The target is a carboxymuconolactone decarboxylase family protein from Actinomycetes. Its site combines hydrophobic and charged helical surfaces with flanking loops, and a 93-residue minibinder meets it mainly through the binder's helices 2 and 4. All structures and outcomes here are computed predictions, not measurements.

Target sequence: MGRRLDFGHAAGDVYRAFIQADRALCEGPLDTRLYHLAKLRASQINQCVFCVDMHVYELKEMGETDDRLFQLVAWRESELFDARERAILAYTESATRLGDDGVPDDVWAEAARHLDEKELGALVGAVALINAFNRISVPTQNRPPIRT

Starting binder: SRELYERIRELAFGERTPAEEVELGFLSRSVIYYLAMVADPDGDDDDADSEEARAERQFFRELAALIEEVLAINPDAFFLRYLLYWIRAFLAN

Backbone model:
Amino acid sequence: MGRRLDFGHAAGDVYRAFIQADRALCEGPLDTRLYHLAKLRASQINQCVFCVDMHVYELKEMGETDDRLFQLVAWRESELFDARERAILAYTESATRLGDDGVPDDVWAEAARHLDEKELGALVGAVALINAFNRISVPTQNRPPIRT
Amino acid sequence: SRELYERIRELAFGERTPAEEVELGFLSRSVIYYLAMVADPDGDDDDADSEEARAERQFFRELAALIEEVLAINPDAFFLRYLLYWIRAFLAN
């Protein structure tokens, strides 16, 4: 019933490299709240309970409201997300699912309207990195502890 | 480990610059990553009594106590509360 693999032990150098990339993104030009929001949305799509749990707490620490956290899974229908956030969420979904059209031109263009070149590069890296963490945690069945 | 504790202590109380917020977040996430992906609270019986295992458990007892002090002053330190959940789960094993 526990995790399948102690990945940080079994592949420590790889794991540390991913953690350093996360630090670089937190210190980089993309606003950290927007970074955590993208991470949460990608983690919902990939059904990564470890990452969903952590990123909810990261956002709560930054003042995120329960209403926005509850509605994020349905952000397109929600009225609680502004145009910049919606552009980031649309990019995040397309770059996570990577269908036949990859990231559609209109999704890219809308992200580029709200982000400068360095911020956009950080968003590209952010979504790639969170998907890597999701692909570590889900297959290895790494789960948060039950709160008591 | 001692250096990590002292840096978290320095950052956890009072107001922080934006850079210090990022640093505290990174350090806190790094501890959770260790507890989730590296630490083995149940280790083999022989390893459970090692000097290293005892030192690790003592570090986490001290870190938990530090976080409890922070939460007594600032109950809205949500990510430190989340870290505390992870530490308590480790110590309970």

Each round changes the template, meaning the best binder so far.

What happens when round 1 gives the starting binder F26W, R29H, V38M and Y85R?

The set is predicted to be harmless but no better, so it is not kept. On helix 2, H29 trades arginine's salt bridges to target D22 and E58 for a hydrogen bond to E58. W26 still lies against target I19 and R23, and M38 adds target H9 and Y15. On helix 4, R85 pairs with target D53 but sits near the like-charged R147. Gains and losses may cancel.

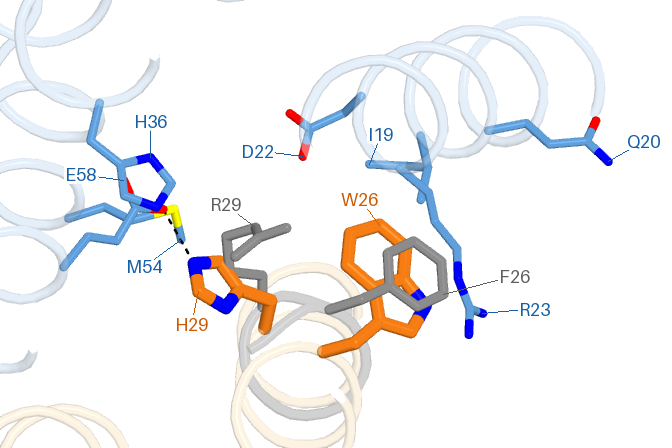
R29H and F26W near target I19, D22, R23 and E58, with old side chains gray, new ones orange and target residues blue. Here and below, any dashes link polar atoms that lie close in one sampled model; the text goes by what most predictions agree on, which may be fewer bonds.

How do M37W and F79H fare in round 2?

The modelled interface holds about level, and the template stays. On helix 2, M37 rests against target Y15, whereas W37 also reaches F7, F50, F133, I136 and N142. On helix 4, H79 keeps target E61 but loses M54, Y57 and E58, possibly offsetting that extra packing.

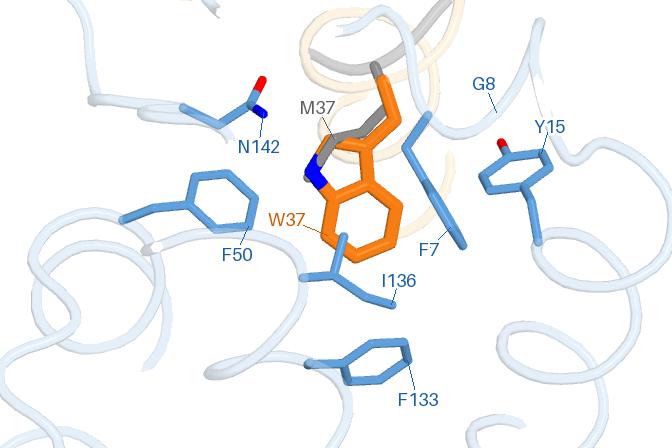
M37W among target F7, Y15, F50, F133 and I136.

What follows from S30H, M37L, F78M and Y82K in round 3?

This is a far poorer predicted binder and is set aside. In the template, F78 lies against target K60 and E61, while Y82 hydrogen-bonds to target D53 and covers M54 and Y57. Losing these helix 4 rings may matter, but the variant cannot be placed reliably, so its contacts are unknown.

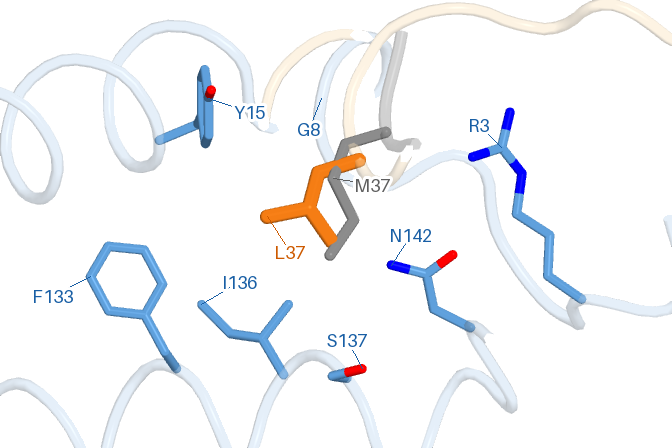
M37L beside target G8, Y15, F133 and I136.

Round 4 combines E23I, D76E, A77G and Y82E. With what result?

The changes are expected to reduce affinity greatly and are dropped. No trustworthy binding arrangement emerges. The first three positions only graze the target in the template, so suspicion falls on Y82E, which would put a negative charge beside target D53.

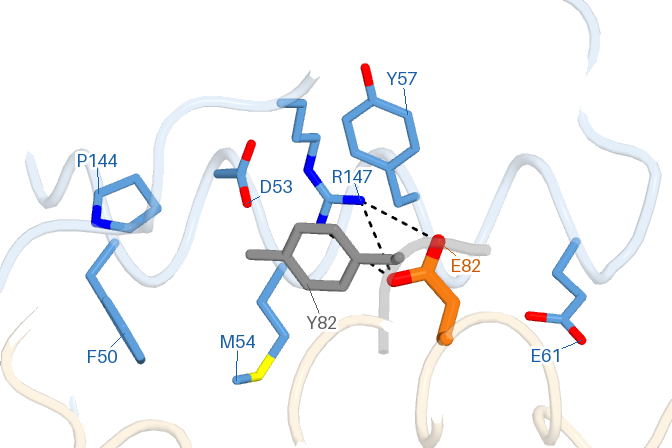
Y82E near target D53, M54 and Y57.

What do M37Y and A89S do in round 5?

The modelled interface improves, and both enter the template. Y37 retains methionine's contact with target Y15, adds F50, F133, I136 and N142, and hydrogen-bonds to S137. A ring with a polar tip seems suited to this largely hydrophobic pocket. S89 on helix 4 touches target P145 as alanine does, making Y37 the likelier contributor, though neither change is tested alone.

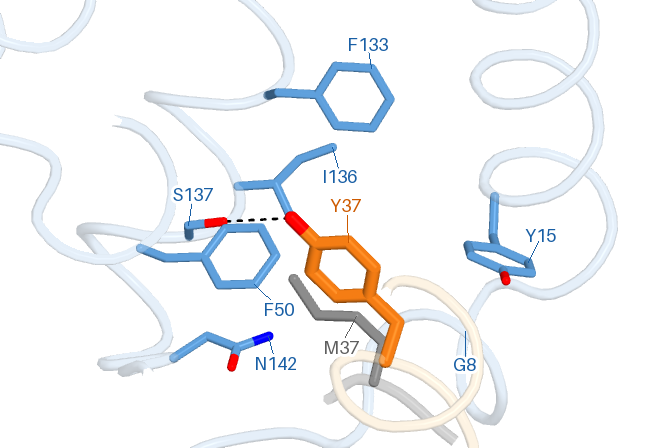
M37Y among target Y15, F50, F133, I136 and S137.

How does the binder respond to F26T and Y33L in round 6?

The pair is predicted to be very harmful and is discarded. In the template, these helix 2 rings cover a broad patch: F26 meets target I19 and R23, and Y33 meets target I19, F50 and M54. Smaller side chains may leave it exposed, although there is no dependable model of the variant complex to check.

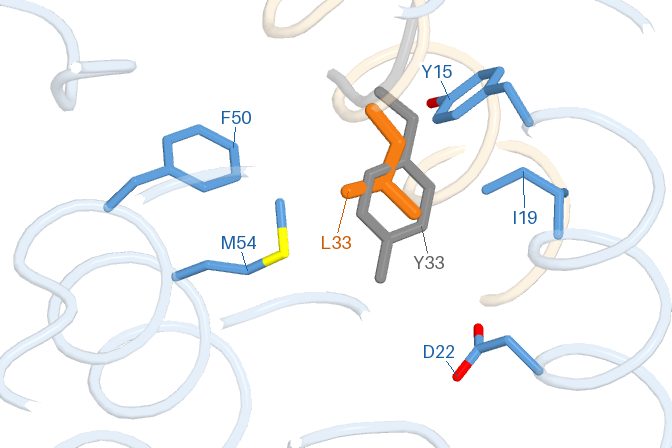
Y33L facing target Y15, I19, F50 and M54.

What about R29Y alone, in round 7?

The modelled interface deteriorates sharply, so R29 stays. Tyrosine hydrogen-bonds to target D22 and still touches M54, but the salt bridges and the E58 contact vanish. Binder V22, F26 and Y37 also lose some packing. Histidine, tolerated alongside other changes in round 1, keeps target E58, so losing that contact or fitting a larger ring may matter more than charge alone.

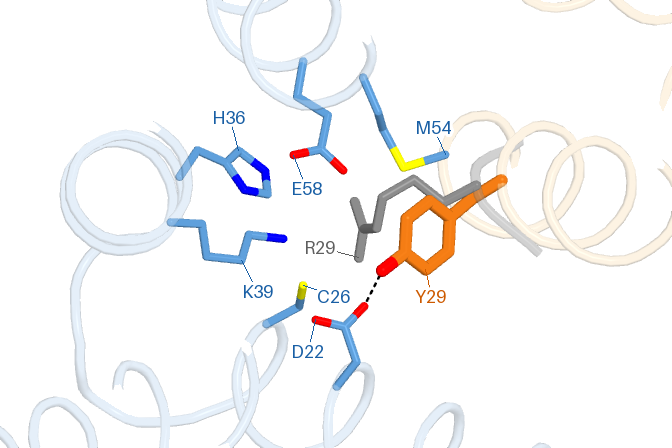
R29Y near target D22, K39, M54 and E58.

In round 8, what is the effect of F79D?

It is expected to reduce affinity and is not adopted. Phenylalanine spans target M54, Y57, E58 and E61. Aspartate keeps only E61, including the backbone hydrogen bond, and brings like charges together. Lost packing and repulsion probably outweigh a new contact between binder Y85 and target Y57.

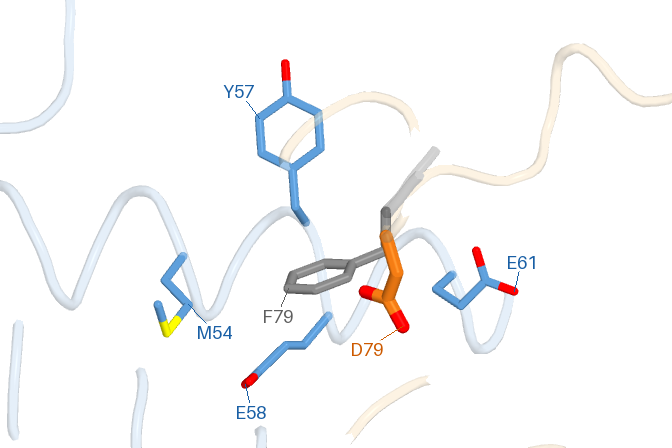
F79D beside target M54, Y57, E58 and E61.

Where do L35F and Y37K lead in round 9?

They give a much poorer predicted binder, and the template stands. L35 on helix 2 only brushes target R3, whereas Y37 fills the pocket by target F50 and F133. Burying lysine's charge there is plausibly costly, but the variant's placement is too uncertain to confirm this.

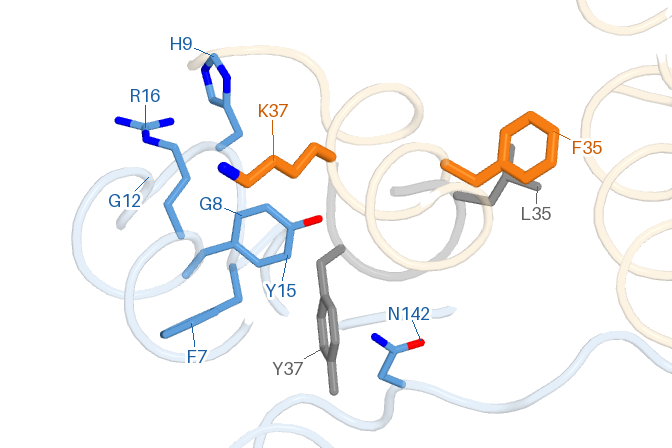
Y37K and L35F, drawn in the template's pose, near target F7, G8, Y15 and N142.

How does F79G play out in round 10?

It is predicted to be harmful and is left behind. Glycine preserves the backbone hydrogen bond to target E61 but none of the ring's packing, and binder I32 loses target F50. New contacts from binder Y85 to target P145 and I146 apparently do not compensate. Since glycine is uncharged, side-chain packing itself seems important here.

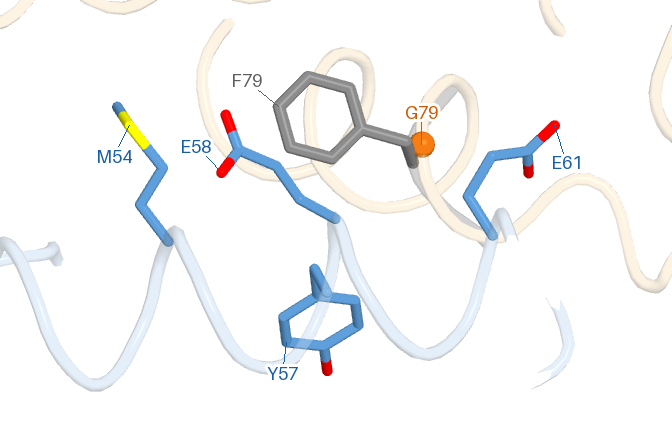
F79G opposite target M54, Y57, E58 and E61.

Round 11 brings R29H, L35G, D40S and D76E. What happens?

The modelled interface deteriorates severely, with no credible docking, and nothing is carried forward. The set removes R29's salt bridges and puts flexible glycine in helix 2, though it also removes a loop charge near the like-charged target D6. Given round 1, R29H cannot simply take the blame.

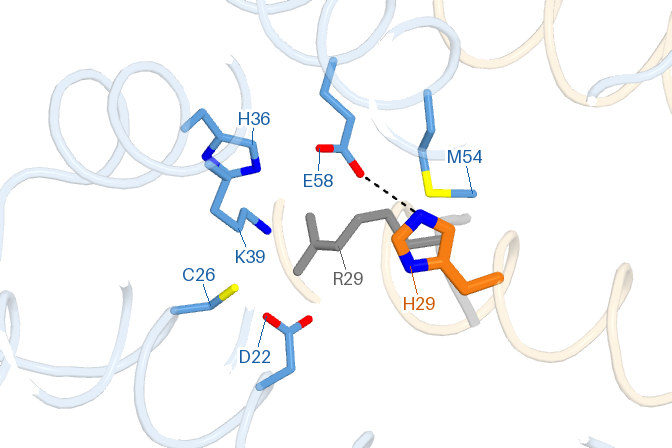
R29H near target D22, M54 and E58.

What comes of L35A, Y37A, F78E and Y82F in round 12?

Predicted affinity falls steeply, and the template is retained. The complex is too uncertain to read, but chemistry suggests several causes. A37 would vacate the pocket, E78 would bring an acid near target E61, and F82 lacks the hydroxyl to bond with target D53.

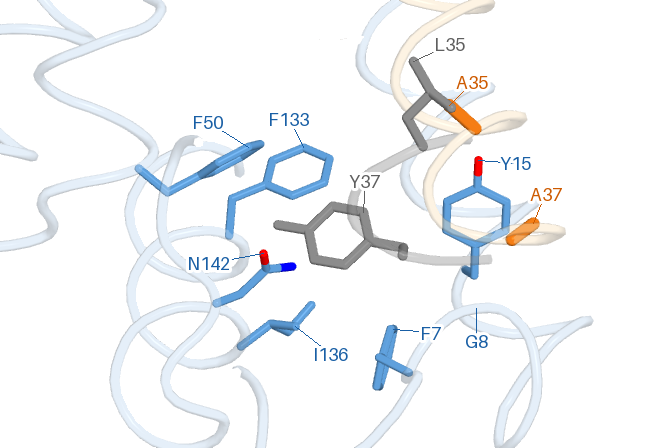
Y37A and L35A, drawn in the template's pose, near target Y15, F50, F133 and I136.

What does F79L do in round 13?

It is predicted to be helpful and joins the template. Leucine keeps contact with target Y57, E58 and E61, which may explain its advantage over aspartate and glycine. Yet it loses target M54, and binder V22, F26 and Y37 shed some packing, so the contacts do not explain why it beats phenylalanine.

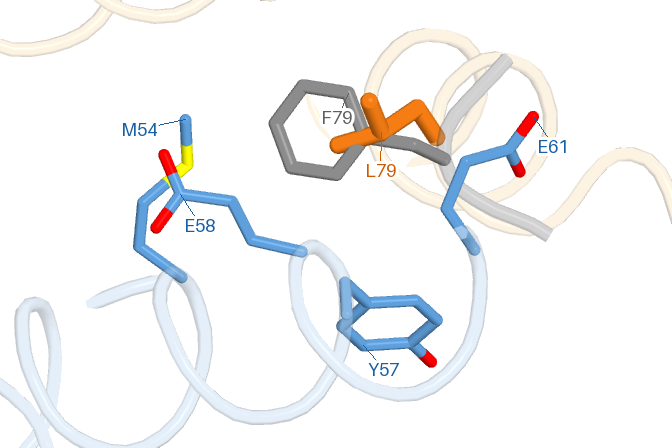
F79L alongside target M54, Y57, E58 and E61.

How do F26W, P41M, F78W and Y85L fare in round 14?

They make a better predicted binder, and all are kept. W26 regains target I19 while holding R23, and W78 adds target Y57 to K60 and E61. L85 reaches target P145 as well as R147. In the binder loop, M41 rests on target R3 where proline has no steady contact, and neighbouring D42 bonds to R3's backbone. Broader hydrophobic coverage probably helps, but no change can be credited alone.

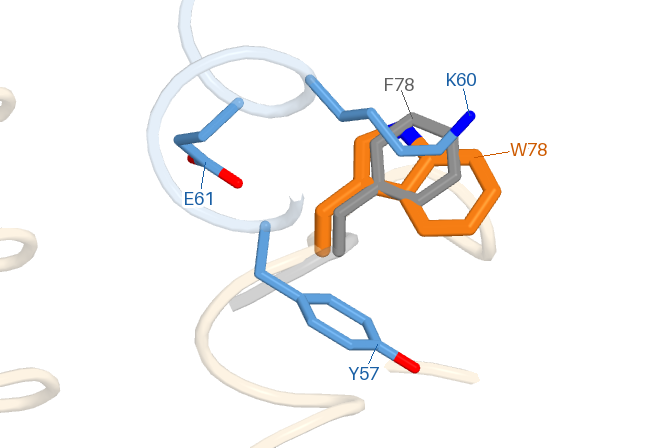
F78W beside target Y57, K60 and E61.

What results from W26E, Y33M, Y37T and V38R in round 15?

They are expected to reduce affinity markedly and are rejected. E26 loses target I19 and R23 and sits near the like-charged target E27. M33 gives up target I19 and M54, while T37 loses target F50, F133, I136 and S137. R38 swaps packing for backbone hydrogen bonds to target R3 and D6, and binder R29 loses its bridge to target D22. Stripping helix 2 of these rings is the likely cost.

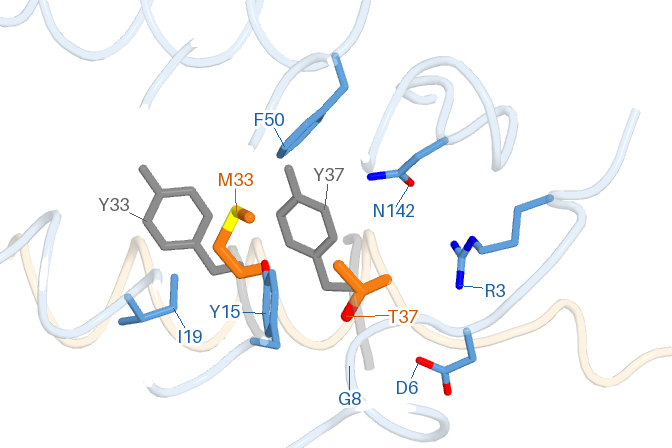
Y37T and Y33M near target G8, Y15, I19 and F50.

The best design is the round 14 template, a far better predicted binder than the start. It carries F26W, M37Y, P41M, F78W, F79L, Y85L and A89S.

Final binder: SRELYERIRELAFGERTPAEEVELGWLSRSVIYYLAYVADMDGDDDDADSEEARAERQFFRELAALIEEVLAINPDAWLLRYLLLWIRSFLAN

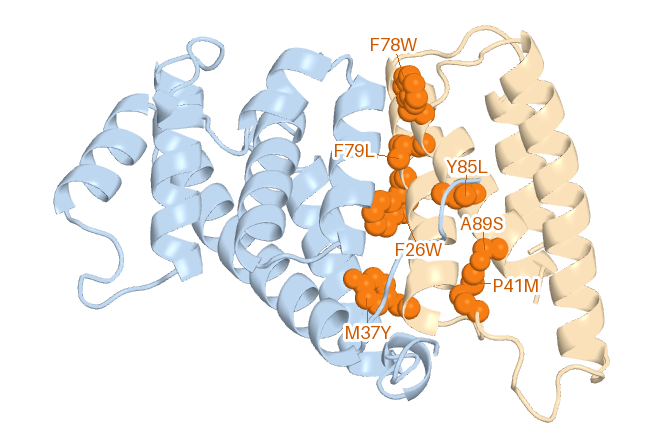
The final complex, with the target pale blue, the binder pale orange and side chains that differ from the start as orange spheres.

On binder helix 2, the predictions favor aromatic side chains at 26 and 33 across target I19, R23, F50 and M54, arginine at 29 between target D22 and E58, and tyrosine at 37 in the pocket by target F133 and S137. On helix 4, they favor leucine at 79, with tryptophan at 78 and tyrosine at 82 around target Y57. Binder M41, L85 and W86 cover the target's loops. Only positions 29 and 79 are tested alone, so the other preferences are less certain. The predictions argue against tyrosine at 29, aspartate or glycine at 79, and combinations that replace the rings at 26, 33, 37 or 82 with smaller or charged side chains.